# A nanobody interface with serine acetyltransferase

The target is serine acetyltransferase from Rhodobacterales.

Target sequence: MSVRPKLLRAPLTVLYRIGTKLTEWFCGIMLPYTVIVGRRVRLEHFGGMILIASAIGDEVTIRQNTTFGIVRVGGEIEWPVIGDGADIGAGAVIIGDVKVGKGARIGANAVVLKDVPANASAVGVPARNIVKA

Starting nanobody, numbered sequentially along the chain: QVQLQESGGGLVQPGGSLRLSCAASGRTENIYLYSWFRQAPGKEREFVAVAGIPQGRIFYADSVQGRFTVSRDDAKNTVYLQMNSLKPEDTAVYYCAINLFDSGGRPYAYWGQGTQVTVSS

Computed backbone of the complex, before any changes:
């Protein structure tokens, strides 16, 4: 049904703005029903999010324009796992069978291809882990 | 099912160029990531580039930034890797990969068989 936007916009400026916002909301986040999502996960709104993972833990913060995915390397496919309390920066890309540790911080626009230890930061393309010795 | 067919590899002299292609066929709705990786003998797989659909952003590894360019032909479900100013250290098997989801949101990932690129004088 492609008629919905025309029905909403014809007489009403306010309804047009509300319809545009709802469309952005519904189109801005892809979170398959198969993803195990913890409690109190905070999703920063507006912008593309493709959150295809095995699990997203409790207290995780995910900002706009983030993409999770996987590259099959043969054998079993393991999706990304986002640990409790992780903080995912805007524009981050996490691909592969990556485990993001508890409390880890993923920098804006980082491309994460390897596990991130608990409480470590990952920055850059490809991301490098920053841990205190 | 999805099948990936890579092509365009070969032998080239330093400073030369090659264009790799990765054509996806079969059930290809909702592809949201295209990636290129490479693996030299005896080394771990190395990230080359990734292109995401929602924002059109493309990320390149530092070692290829400015020399390699990713582009797409959505009508053919094909992604390209244009490799310019090639160096001997670019010698590797190059793999493409895609991520997609079906209408129910079920995710799938597919990996190509690889194409050899050899840069030597």
């Amino acid at each position: 049904m492609s008629v919905r936007p025309k029905l909403l916009r014809a007489p009403l400026t306010v309804l047009y703005r509300i319809g545009t916002k709802l469309t952005e909301w519904f189109c801005g986040i892809m979170l398959p029903y198969t993803v195990i999502v913890g409690r109190r996960v905070r999703l920063e709104h507006f912008g593309g999010m493709i959150l295809i993972a095995s699990a997203i833990g409790d207290e995780v913060t995910i900002r706009q324009n983030t993409t999770f995915g996987i590259v099959r390397v043969g054998g079993e496919i393991e999706w990304p796992v986002i640990g409790d309390g992780a903080d995912i920066g805007a524009g981050a890309v996490i691909i592969g069978d990556v485990k993001v540790g508890k409390g880890a911080r993923i920098g804006a626009n980082a491309v994460v291809l390897k596990d991130v230890p608990a409480n470590a930061s990952a920055v850059g393309v490809p991301a490098r882990n920053i841990v205190k010795a | 099912q999805v099948q990936l067919q890579e092509s365009g590899g070969g032998l080239v002299q330093p400073g030369g160029s090659l264009r790799l292609s990765c054509a996806a066929s079969g059930r290809t709705e909702n592809i949201y990531l295209y990636s290129w990786f490479r693996q030299a003998p005896g080394k771990e797989r190395e990230f080359v580039a990734v292109a995401g659909i929602p924002q059109g952003r493309i990320f390149y590894a530092d070692s290829v930034q400015g020399r390699f360019t990713v582009s797409r032909d959505d009508a053919k479900n094909t992604v390209y890797l244009q490799m310019n100013s090639l160096k001997p250290e670019d010698t590797a098997v190059y793999y493409c990969a895609i991520n997609l989801f079906d209408s129910g949101g079920r995710p799938y990932a597919y990996w190509g068989q690889g194409t050899q690129v050899t840069v030597s004088s």

All structures and effects described here come from computation, not from experiment.

## CDR3 and the surface around target I70

The first round combines R106E/A109T in the nanobody's CDR3 and is predicted to be deleterious. Binder R106 has no consistent partner, whereas A109 rests against target I70 and V71. Threonine brings a branch and a hydroxyl to this nonpolar spot and may fit poorly, but the variant cannot be placed reliably on the target, and either substitution could be responsible. The starting design remains the baseline, the best design so far.

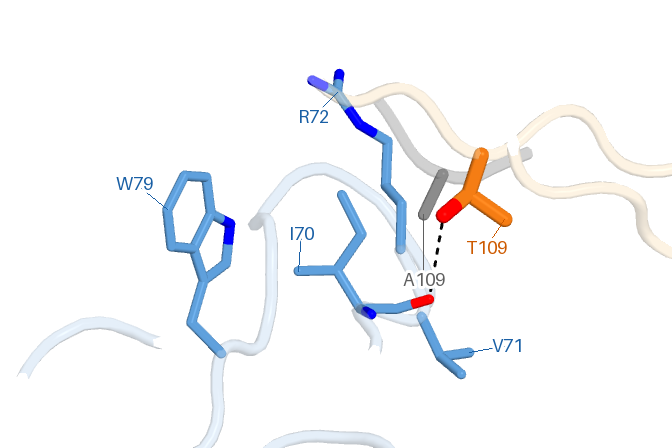
A109T beside target I70, V71, R72 and W79, with the old side chain in gray, the new one in orange and target residues in blue. These views use one predicted model apiece and draw its polar contacts as dashes; a bond that most other predictions lack is treated as absent in the text.

P107T is also predicted to be deleterious and is not kept. Binder P107 lies against target I52 and W79, offering them a nonpolar ring while restricting the loop's backbone. Threonine probably does both jobs less well, although there is no dependable model of its contacts.

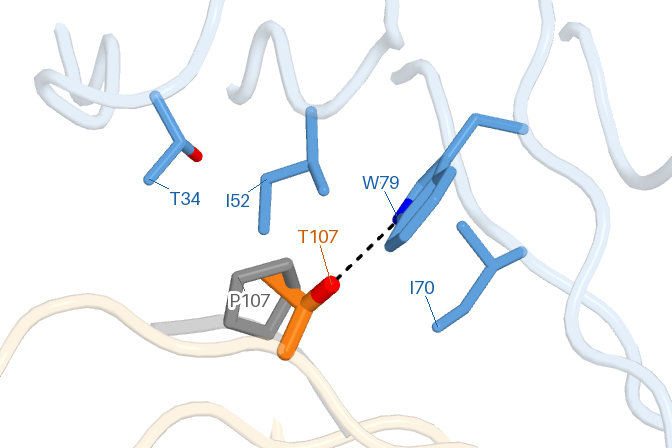
P107T with target T34, I52, I70 and W79.

For Y108E, the prediction is strongly beneficial. The tyrosine has no steady contact with the target, whereas glutamate forms a salt bridge with target R72. Its neighbors join in: the backbone of binder A109 gains a hydrogen bond to that arginine, and binder W111 gains one to the arginine's backbone. This network appears to outweigh the loss of packing between binder F37 and target V71. The Y108E design becomes the baseline.

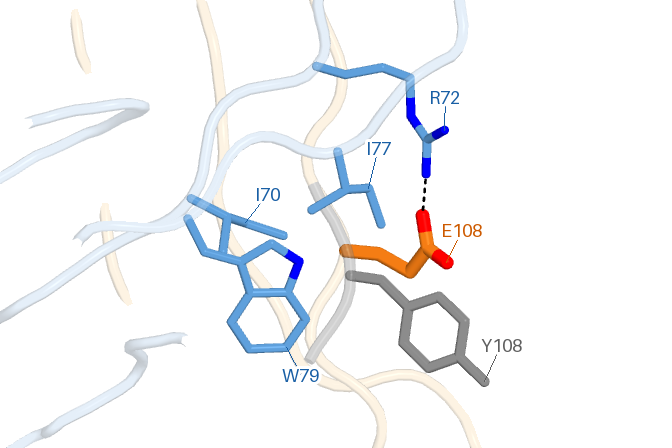
Y108E with target I70, R72, I77 and W79.

## CDR2 and the loops at target N65 and G91

R57P is predicted to be deleterious, so arginine stays. In the baseline, binder R57 donates a hydrogen bond to the backbone of target N65 and lies against target G91. Proline only grazes target N65, G91 and V93. Its short ring has no hydrogen-bond donor, and the likely cost is the loss of a long polar link to these loops.

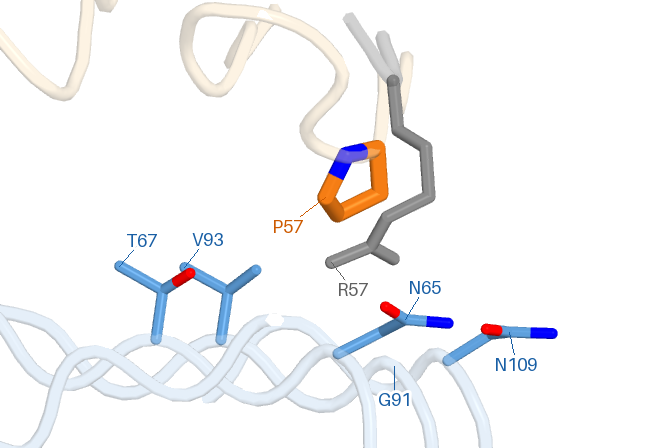
R57P with target N65, G91, V93 and N109.

## Binder position 109 and the CDR1 and CDR2 contacts

The single substitution A109V is predicted to be strongly deleterious. Binder A109 now sets its methyl group against target I70 and V71 while its backbone bonds to target R72. No reliable complex emerges with valine. A hydrophobic neighborhood need not have spare room, and a plausible reading is that the branched side chain pushes the backbone away from its partner. Alanine is retained.

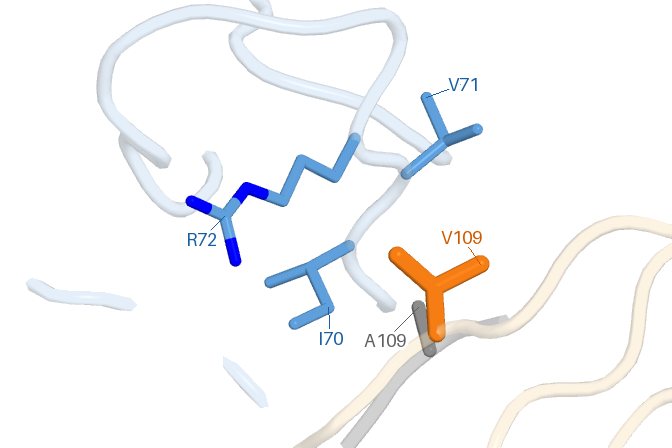
A109V with target I70, V71 and R72.

Pairing L33K/A109M likewise gives a strongly deleterious prediction and leaves the baseline unchanged. Binder L33, in CDR1, contacts target T67 and I95, so lysine would bring a charge to a largely nonpolar contact. Methionine lacks valine's branch but still needs much more space than alanine beside target I70 and V71. Either change could do harm, and the variant's placement is too uncertain to tell them apart.

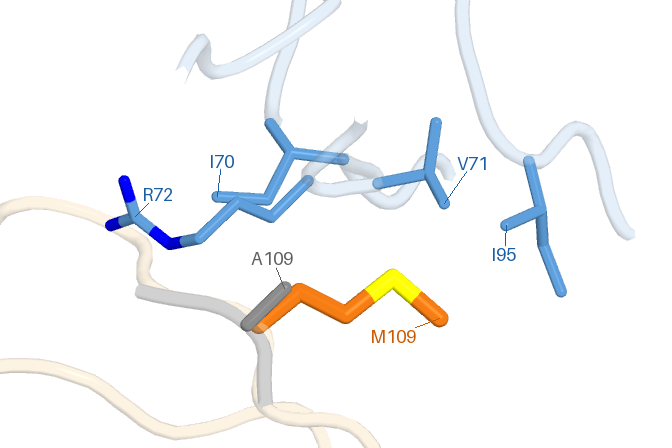
A109M, with the variant laid onto the earlier design's pose, beside target I70, V71, R72 and I95.

The next round, Q55T/A109L, is predicted to be strongly deleterious and is discarded. Binder Q55 only brushes target G48 and N65 in the baseline, while leucine replaces the alanine lying against target I70 and V71. The new contacts cannot be modelled with confidence. Crowding at binder position 109 would fit all the replacements tried there, though only valine is tested alone and Q55T may contribute here.

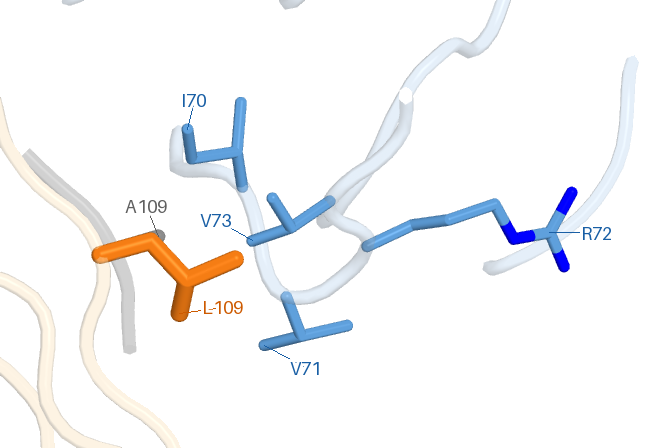
A109L with target I70, V71, R72 and V73.

## The surface around target I50 and T67

P54D, in CDR2, has a deleterious predicted effect and is set aside. The proline makes only glancing contact with target I50, and aspartate does little more with target G48 and I50. These contacts do not explain the result. Proline may help to shape the loop, or a carboxylate may be poorly suited to the vicinity of an isoleucine.

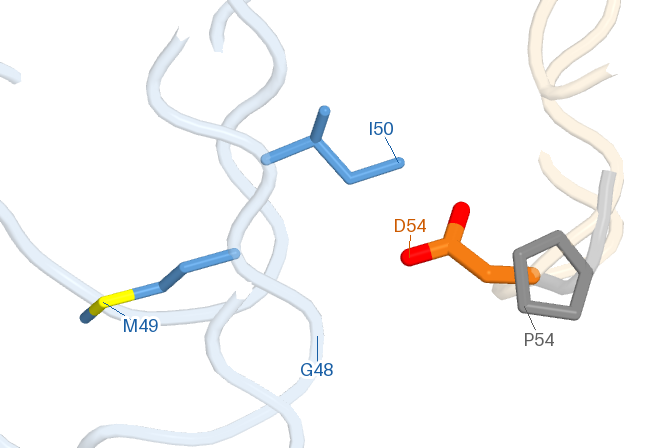
P54D with target G48, M49 and I50.

Together, L33P/R57Q are predicted to be strongly deleterious, and neither is carried forward. The pair replaces the leucine touching target T67 and I95 and the arginine reaching target N65 and G91. Proline could distort the CDR1 backbone, and glutamine, though able to form hydrogen bonds, is shorter than arginine and uncharged. With no trustworthy structure for the variant, both explanations remain conjecture.

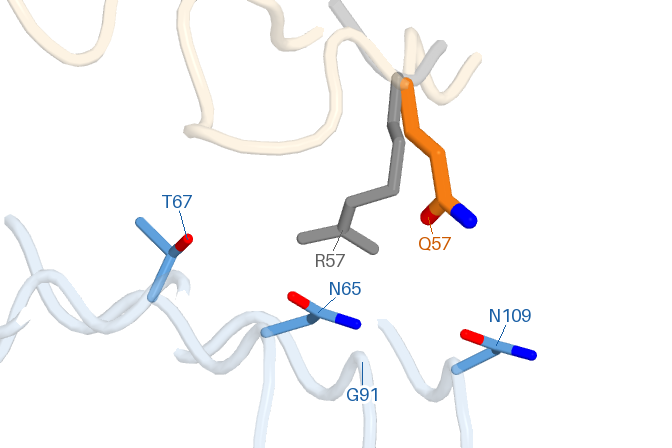
R57Q with target N65, T67, G91 and N109.

## The target segment from T67 to R72

N99L is predicted to be strongly deleterious, and the baseline keeps its asparagine. Binder N99, in CDR3, forms a hydrogen bond to the backbone of target I70. Leucine is roughly similar in shape but cannot make this side-chain bond, and the variant finds no well-defined position on the target. What seems to matter here is the polar main chain of target I70, despite its hydrophobic side chain.

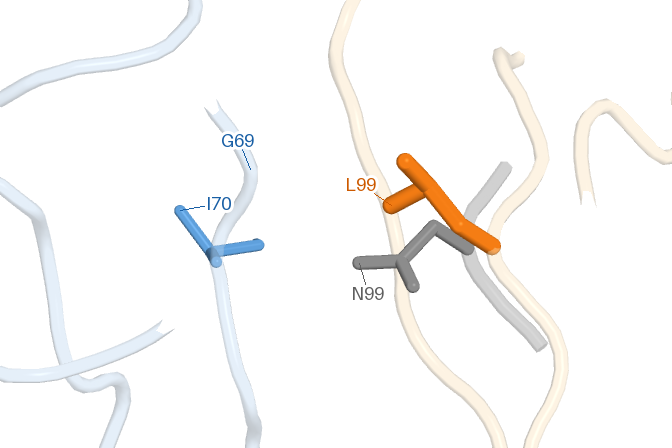
N99L with target G69 and I70.

The prediction for E108F is strongly deleterious. The salt bridge to target R72 disappears, as does the backbone hydrogen bond from binder A109 to the same residue, and phenylalanine merely skims target I70. Binder Y32 gains a hydrogen bond to the backbone of target F68, apparently too little to compensate. As with the original tyrosine, an aromatic ring seems a poor substitute for an acid, and glutamate stays.

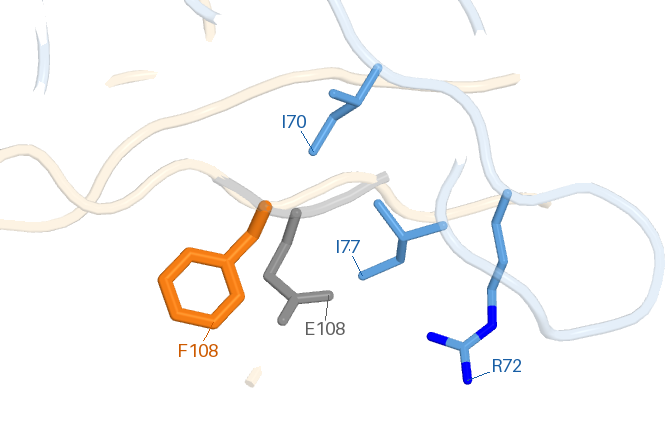
E108F with target I70, R72 and I77.

Y32F/E108D is predicted to be strongly beneficial and becomes the new baseline. Binder Y32 contacts target I50 and T67, whereas phenylalanine, lacking the hydroxyl, lies against target I50 and I52. Aspartate preserves the salt bridge to target R72 with a shorter side chain, and binder N99 gains packing against target I70. The gain may reflect a better nonpolar match, a less flexible ion pair or both, since neither substitution is tested alone.

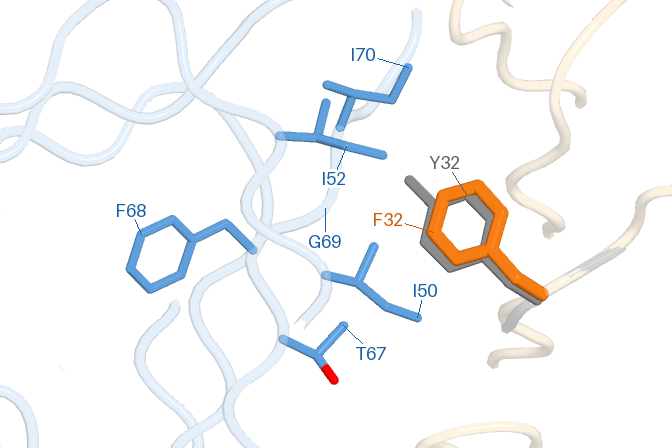
Y32F with target I50, I52, T67 and F68.

## CDR1 and its neighboring loops

F32L/R57H is predicted to be strongly deleterious and is not adopted. Leucine touches target M30 and I52 instead of I50 and I52. Histidine rests on target G48, giving up the hydrogen bonds that binder R57 makes in this baseline to target N109 and the backbones of target N65 and G91. The whole nanobody shifts: binder F47 leaves target V125 and P126, and binder F101 leaves target I52, while binder D62 comes against target V125. One or both of the replaced residues therefore seem to help set the binder's orientation.

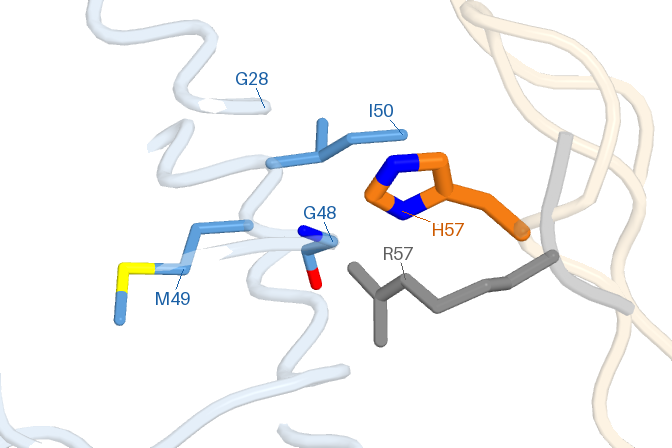
R57H, with the old binder laid onto the new pose, beside target G28, G48, M49 and I50.

With L33V/D108S, the predicted effect is again strongly deleterious, and the baseline stands. Binder L33 touches target I95, which the shorter valine may fail to reach. Serine cannot supply the charge with which binder D108 pairs with target R72. A penalty for losing that bridge would agree with E108F, but the variant yields no reliable arrangement and the share of each substitution is unknown.

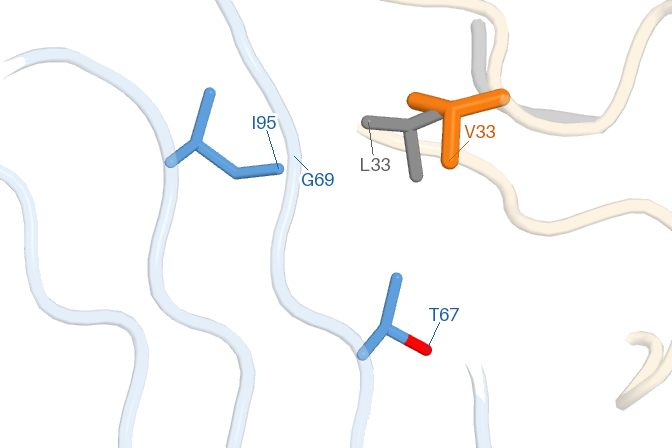
L33V with target T67, G69 and I95.

The combination F32Y/F101R is predicted to be deleterious and is dropped. Tyrosine keeps the ring's contacts with target I50 and I52. Arginine keeps those of binder F101 with target M30 and I52 and adds a salt bridge to target E24, so the contacts alone do not account for the loss. Stripping water from a hydroxyl or a charged group at this nonpolar patch may cost more than the new bridge returns.

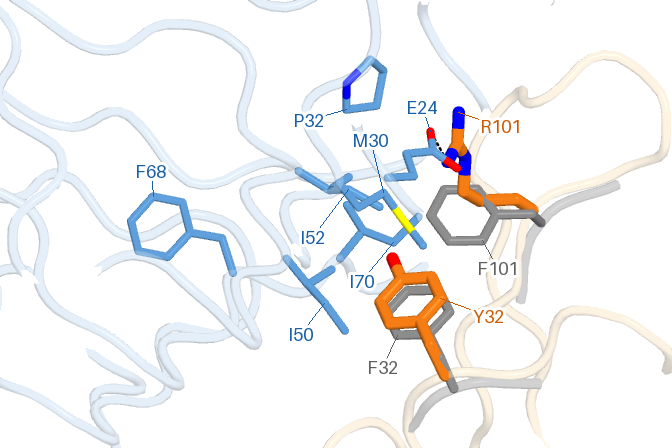
F101R and F32Y with target E24, M30, I50, I52 and F68.

## CDR2 beside target T67

G52V/G104R is predicted to be beneficial, and both substitutions enter the baseline. Neither binder glycine has a consistent target contact. The new V52 packs against target T67, and binder Q55 gains contact with target G48, while binder R104 still has no steady partner. Valine filling unused space is the simplest interpretation, but an indirect effect of arginine on CDR3 cannot be excluded.

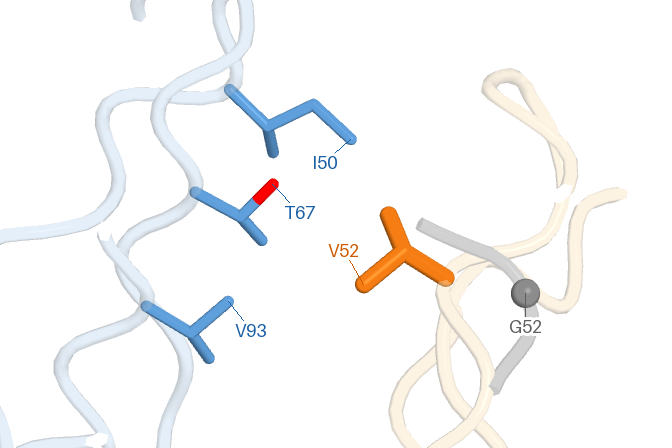
G52V with target I50, T67 and V93.

## The interface as a whole

The best design carries Y32F/G52V/G104R/Y108D. Its modelled interface is well defined, and it is predicted to be a large improvement on the starting nanobody.

Final sequence: QVQLQESGGGLVQPGGSLRLSCAASGRTENIFLYSWFRQAPGKEREFVAVAVIPQGRIFYADSVQGRFTVSRDDAKNTVYLQMNSLKPEDTAVYYCAINLFDSRGRPDAYWGQGTQVTVSS

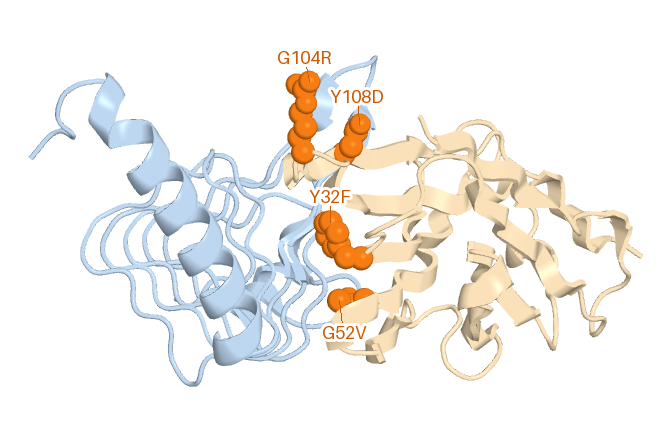
The final complex, with the target in pale blue, the binder in pale orange and side chains that differ from the start as orange spheres.

The predictions favor an acidic side chain at binder position 108, paired with target R72. Both glutamate and aspartate form this bridge, supported by hydrogen bonds from binder A109 and W111. Position 109 is best left as alanine against target I70 and V71. Two other polar residues are favored: binder N99, which bonds to the backbone of target I70, and the long R57, which reaches target G91 and N109.

Around these polar links, the models favor nonpolar packing. Binder F32, F101 and P107 cover the patch formed by target M30, I50, I52 and W79. Binder L33 meets target T67 and I95, and binder V52 adds to the contact at T67. The preferences at binder positions 32, 33, 52 and 101 rest on paired substitutions and are less certain. Binder F47 and F59 cover the region around target V111 and V125, although no round tests them.

The predictions argue against enlarging binder position 109, removing the charge at 108, sacrificing the hydrogen bonds at 57 or 99, and replacing the prolines at 54 and 107 with polar residues. More tentatively, they disfavor polar or charged groups at the nonpolar contacts, even when a new salt bridge comes with them.